Tuning a minibinder against a bS18 acetyltransferase

The target is [ribosomal protein bS18]-alanine N-acetyltransferase from Calditrichota.

Target sequence: MTLKIRRMREDDVETVAHLEREIFPDPWSADSFYHEVANTKLSYPCVLTKDSIILAYAVVWFYAGELHIGNLAVRPSRQKQGLGGRLLQHILDRFSQAEVAYLEVRKSNKPAIRLYEKFGFIPLTVRKGYYSNGEDAIVMFKKCTK

Starting binder: MEERRERVKREMIELARERSPETAERIEEALDRLERGEIDLEEVLEIARKEGLFFYKKFMRLLIFFFGFLEDR

Structure prediction before any mutation:
Amino acid sequence: MTLKIRRMREDDVETVAHLEREIFPDPWSADSFYHEVANTKLSYPCVLTKDSIILAYAVVWFYAGELHIGNLAVRPSRQKQGLGGRLLQHILDRFSQAEVAYLEVRKSNKPAIRLYEKFGFIPLTVRKGYYSNGEDAIVMFKKCTK
Amino acid sequence: MEERRERVKREMIELARERSPETAERIEEALDRLERGEIDLEEVLEIARKEGLFFYKKFMRLLIFFFGFLEDR
């Protein structure tokens, strides 16, 4: 019952990087996560934990009223339990001043697309061959205010 | 370290070139000025936002990474 969402810390990074390698065919490096943690003005890397165990994580950027969800992932053994939605809701609440939100998602990642649609994201455009395996990315956006 | 920074910089310029050669030139100039301390990260972000690169997660990740190299010097 002790789900907590907090800013990612330096000592989380190796665990997050390991999860990243398990989840994505084109993972971010540990160094990338260290730099996100260090950039407190622009970047909000965060984790969802239960009893100090990291179950999900995200990296978002916020600038000029625009929110970009750069990465959002759930530990494979804990997927389909609503944790992605919990983390996404936290992010949107944390940046409730955002005017728009954007993200990129693999065309094949139907569960993530359904999650984002549930939260009001709609397709905006397609980036062909965006991922290292040649897969397209769908750019989705949400108008968050007014 | 300088080699990694230069490789990241070139990767960002090539992403910008996918938009246009003019975007690549603007981004290269902005990154050069950032390296020289003439502008800050937010000024580079504003240029990138105007060029449509802010919601390009590859570009944003590389920019944060690149800035991290400058902060480490």

All structures and binding outcomes here come from computational prediction, not from measurement.

The first trial is F54→N, in the binder loop between helices 3 and 4. F54 lies against target W61, F62, Y63, E66 and H68, and its backbone hydrogen-bonds to H68. The mutation is predicted to impair binding severely, and the complex can no longer be modelled reliably. A small polar amide is probably a poor substitute for a phenyl ring on this aromatic-rich surface. The starting design remains the baseline.

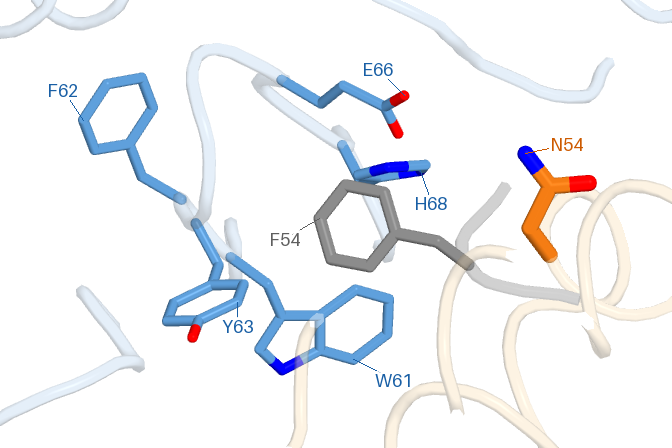
F54→N near target W61, F62, Y63, E66 and H68, with the old side chain in gray, the new one in orange and target residues in blue. Each close-up shows one of several predicted models, with close polar atoms joined by dashes; the discussion ignores those that don't recur across predictions.

Next door in the loop is F55→E. F55 touches target Y102 and R127, with a backbone hydrogen bond to R127. Predicted binding is about the same, so the baseline stays. Glutamate keeps the Y102 contact and the backbone bond, suggesting that the ring is dispensable. It forms no salt bridge with R127, and binder R19 now sits near that like-charged residue.

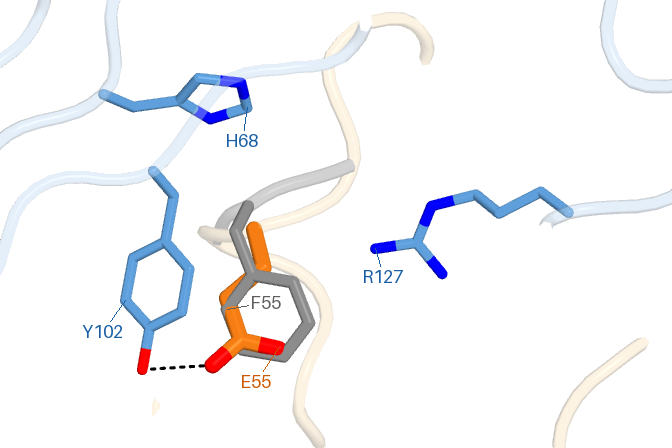
F55→E beside target H68, Y102 and R127.

F54→K replaces the ring on the target's W61 and Y63 patch with a flexible, positive chain. This is computed to be highly unfavorable, leaving no dependable binding mode. Lysine might in principle pair with target E66, but that apparently cannot make up for the ring's packing.

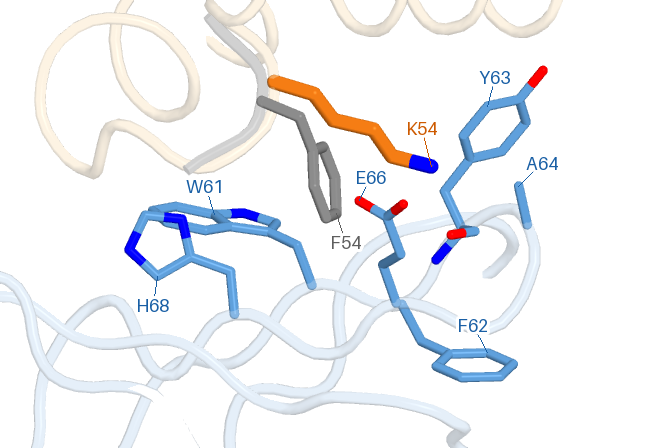
F54→K overlaid on the baseline pose, with target W61, F62, Y63, A64, E66 and H68.

F65→N changes a residue on binder helix 4 that rests against target D31 and H35. The mutation is predicted to improve binding and enters the baseline. N65 hydrogen-bonds to H35, while binder F69 takes up packing on D31 and H35 and binder L41 reaches target L42. Some contacts go, including binder F54 with target W61. The small amide likely suits this polar spot and makes room for F69.

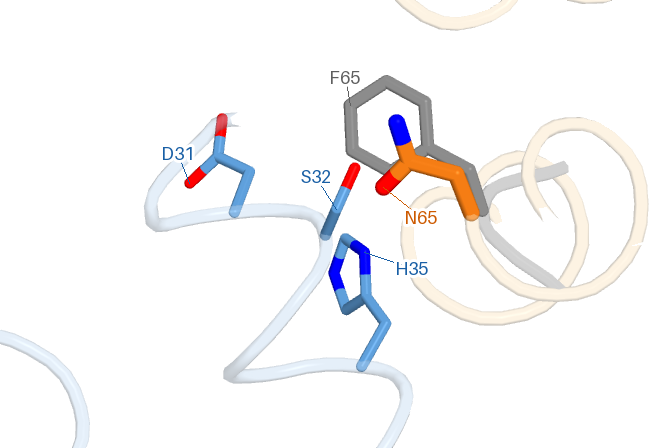
F65→N with target D31, S32 and H35.

At the start of helix 4, the next trial is K57→Y. The lysine contacts target W61, G70, E104 and Y130, and its backbone bonds to E104. The swap is expected to hurt badly. Tyrosine does hydrogen-bond to target W28 and pack on W28, W61 and G70, but binder L41, I64 and F69 all lose contacts. The rigid ring may be too bulky to fit without shifting the binder.

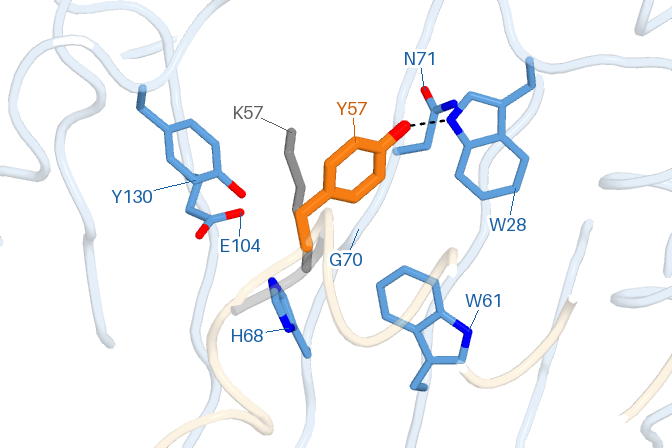
K57→Y among target W28, W61, H68, G70, N71, E104 and Y130.

F54→W enlarges the loop's ring, which in this baseline touches target Y63, E66 and H68. The model predicts strong destabilization of the complex. The binder adopts a different pose, with tryptophan against target W28, S32 and H35 and hydrogen-bonded to E36. Being aromatic is evidently not enough, and the indole probably does not fit the original site.

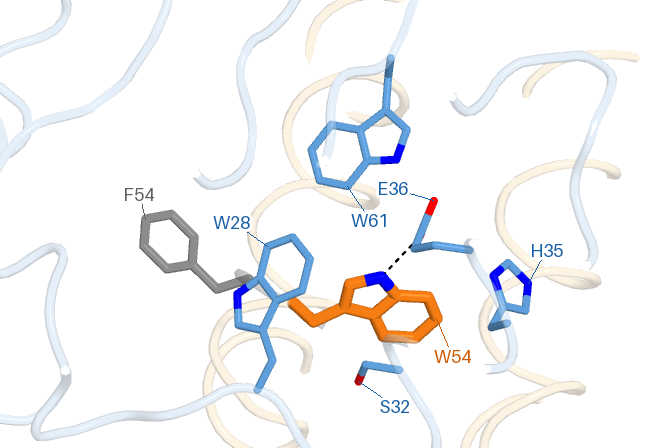
F54→W with the old binder overlaid on the new pose, showing target W28, S32, H35, E36 and W61.

With F55→L, the residue that packs on target Y102 and bonds to R127 through its backbone becomes aliphatic. The computed effect is neutral, and F55 stays. Leucine preserves both interactions, as glutamate did, which again suggests that no ring is needed.

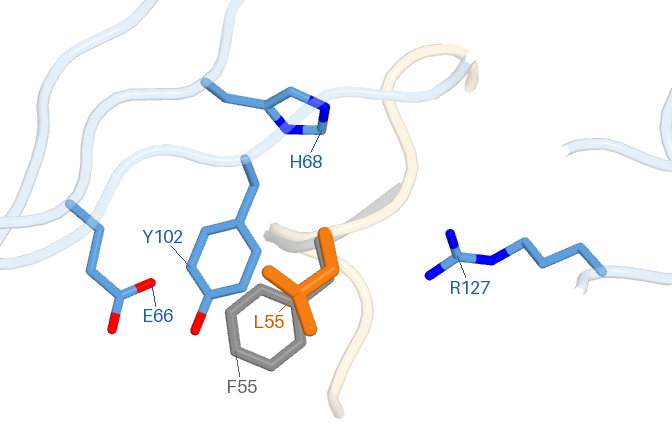
F55→L near target E66, H68, Y102 and R127.

I64→S alters the middle of helix 4, where isoleucine nestles among target H35, E36, N39 and L42. Binding is predicted to be greatly impaired, and the binder finds no convincing placement. Serine likely offers too little nonpolar surface to fill this site.

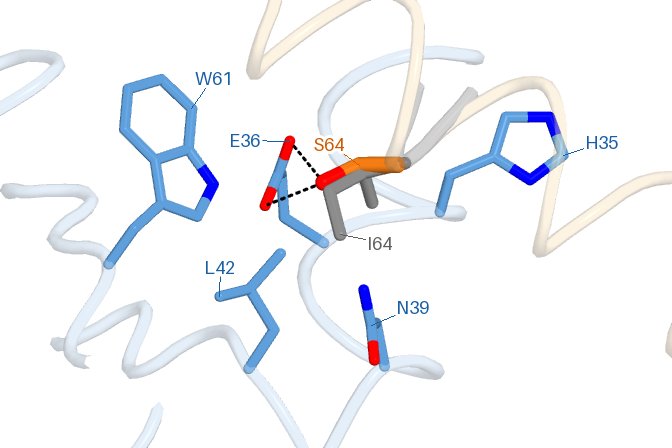
I64→S with target H35, E36, N39, L42 and W61.

I64→T puts a branched side chain bearing a hydroxyl into the same cluster of target H35, E36, N39 and L42. It too is computed to be very unfavorable. Threonine holds H35 and E36 but lets go of N39 and L42, and binder L41, F69 and D72 lose contacts as well. A polar group may be costly in this enclosed spot.

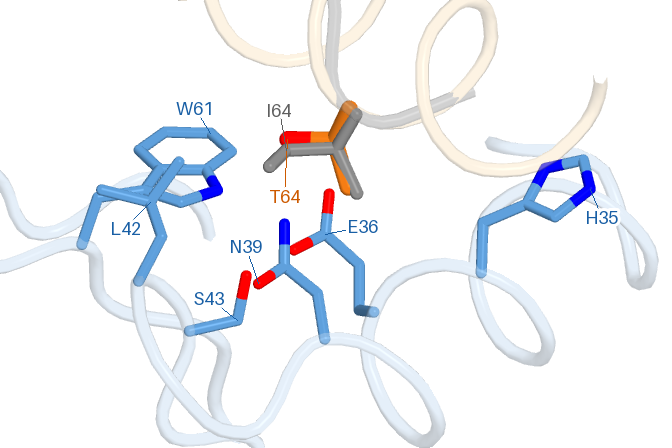
I64→T with target H35, E36, N39, L42, S43 and W61.

N65→Y exchanges the amide that hydrogen-bonds to target H35 for a phenol. This is expected to hurt, so N65 is retained. Tyrosine packs on D31 and H35 much as the original phenylalanine did, while binder F69 loses both contacts and binder D72 loses its bond to H35. A ring at 65 seems to keep the next helical turns off the target.

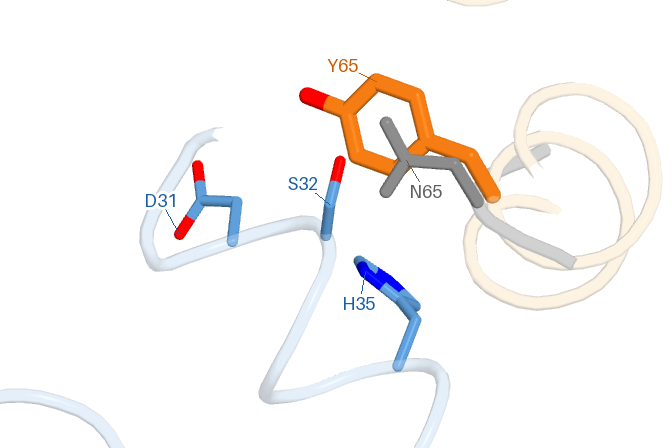
N65→Y beside target D31, S32 and H35.

Near the binder's C-terminus, D72→Q removes the charge from a residue hydrogen-bonded to target H35. Predicted binding hardly moves, and the baseline is unchanged. Glutamine only grazes H35, so this peripheral bond probably contributes little.

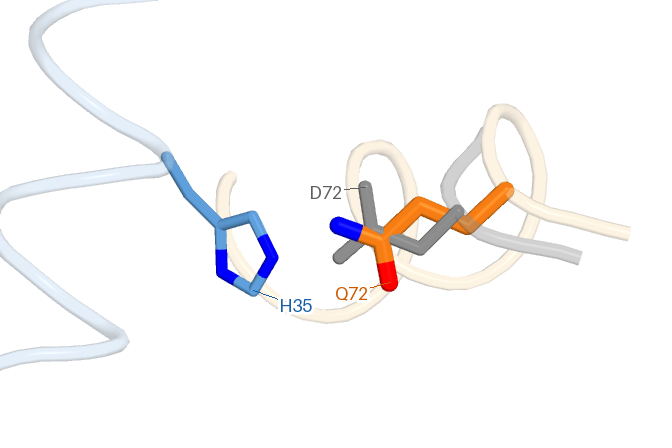
D72→Q next to target H35.

Y56→F takes the hydroxyl off a loop residue lying against target R127. No real change in binding is expected, and Y56 stays. Phenylalanine makes the same contact, so the hydroxyl appears unnecessary.

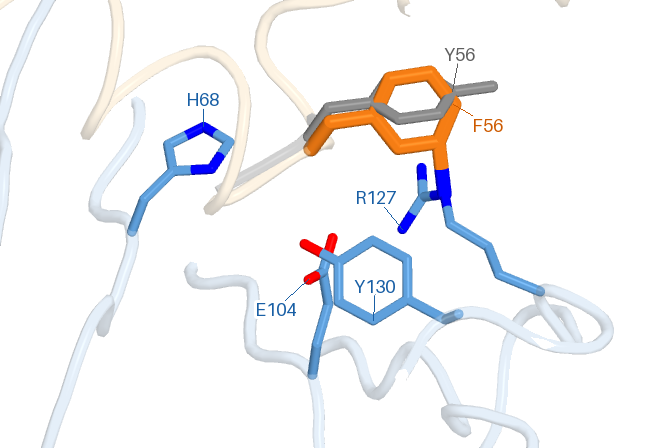
Y56→F with target H68, E104, R127 and Y130.

I64→Y places a large ring where isoleucine meets target H35, E36, N39 and L42. It is predicted to destabilize the complex sharply, with no trustworthy pose emerging. The site probably limits size as well as polarity.

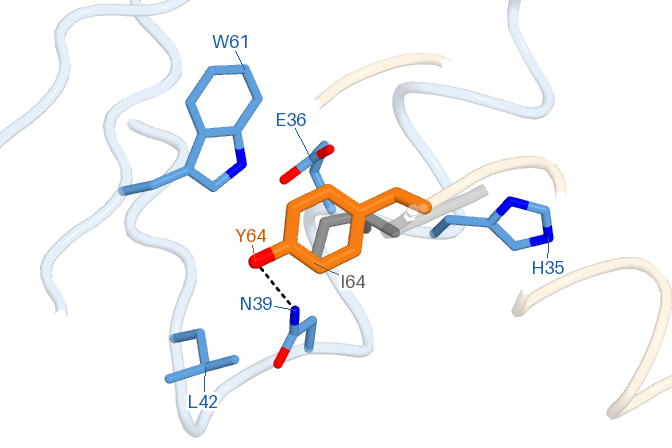
I64→Y with target H35, E36, N39, L42 and W61.

F69→Y adds a hydroxyl to the helix 4 ring that now rests on target D31 and H35. The mutation is computed to be favorable and joins N65 in the baseline. Y69 keeps the packing and gains a hydrogen bond to D31, and binder K57 recovers a bond to the backbone of target G70. The likely benefit is giving the carboxylate a donor without sacrificing the ring.

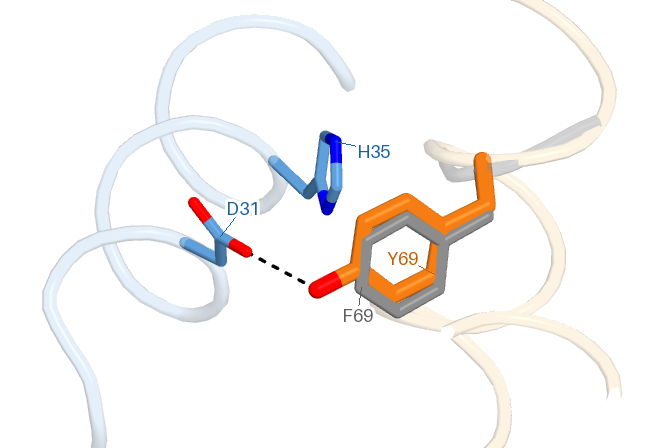
F69→Y against target D31 and H35.

K57→S shortens a side chain that touches target W61, G70 and E104, with hydrogen bonds to the G70 backbone and, from its own backbone, to E104. This is expected to help, and it is carried forward. Serine packs on W61 and H68 and bonds to E104 and Y130 through both side chain and backbone. Together with the tyrosine result, this suggests a tight site where a compact polar residue is worth more than a positive charge.

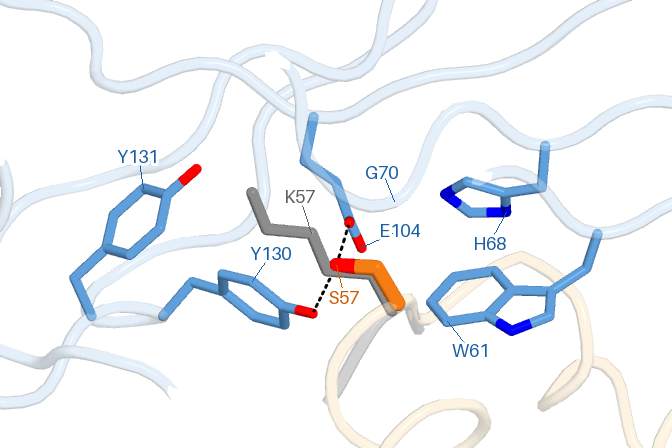
K57→S among target W61, H68, G70, E104, Y130 and Y131.

F54→E brings an acid to the loop position that packs on target Y63 and E66 and bonds to H68 by its backbone. Binding is predicted to be impaired, though less drastically than by the other substitutions here, which were made on earlier baselines. The backbone bond survives, but the packing is gone and the new carboxylate sits close to E66. Lost packing and charge repulsion probably both count against it.

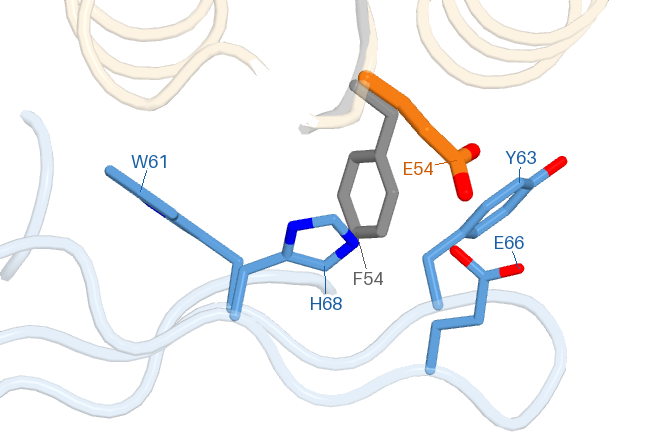
F54→E near target W61, Y63, E66 and H68.

I64→V trims one carbon from the residue contacting target H35, E36, N39 and L42. The computed outcome is essentially unchanged, so I64 stays. Valine touches only H35 and E36, just as threonine did. Since the two are similar in shape, threonine's penalty more likely came from its hydroxyl than from its shorter reach, although the baselines differ.

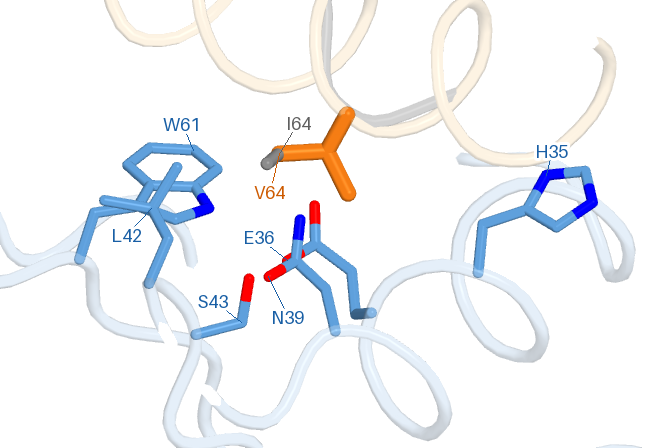
I64→V with target H35, E36, N39, L42, S43 and W61.

F55→D puts a short acid in place of the ring that now touches target E66 and Y102 and has a backbone bond to R127. This is expected to hurt considerably. The pose shifts: D55 lies against target Y130, binder F54 leaves Y63, and binder Y56 leaves R127 and Y130. Glutamate was tolerated on the starting design, so charge alone is an unlikely explanation. Aspartate may be too short to pack on Y102, or may favor another loop shape.

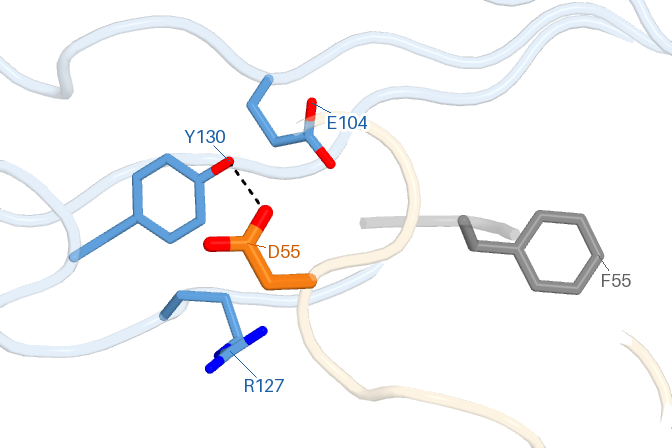
F55→D with the old binder overlaid on the new pose, showing target E104, R127 and Y130.

The best design overall carries F65→N, F69→Y and K57→S. It is predicted to bind far better than the start, with a confidently modelled interface.

Final binder: MEERRERVKREMIELARERSPETAERIEEALDRLERGEIDLEEVLEIARKEGLFFYSKFMRLLINFFGYLEDR

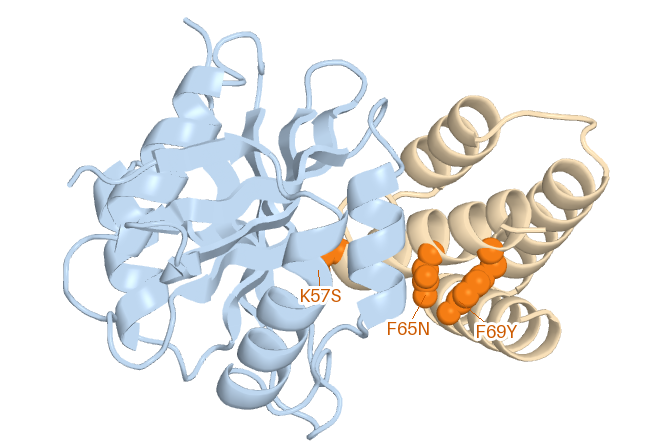
The final complex, with the target in pale blue, the binder in pale orange and side chains that differ from the start as orange spheres.

For this target, the predictions favor a binder with two well-fitted hydrophobic anchors. Position 54 wants phenylalanine against target Y63 and E66, as neither polar, charged nor larger replacements matched it. Position 64 wants a medium nonpolar residue, isoleucine or valine, by target H35 and E36, and should avoid hydroxyls and large rings.

Around these anchors, the predictions favor precise hydrogen bonding: a small serine at 57 for target E104 and Y130, asparagine at 65 for S32 and H35, and tyrosine at 69 for D31. Rings at 57 and 65 are best avoided. Position 55 accepts phenylalanine, leucine or glutamate, which all keep the Y102 contact and the backbone bond to R127, but not aspartate. Binder positions 56 and 72 tolerate the conservative changes tried. Binder R4 and R49 form salt bridges with target D31 and E66, and L45 packs on L42 and Y63, but their importance is untested.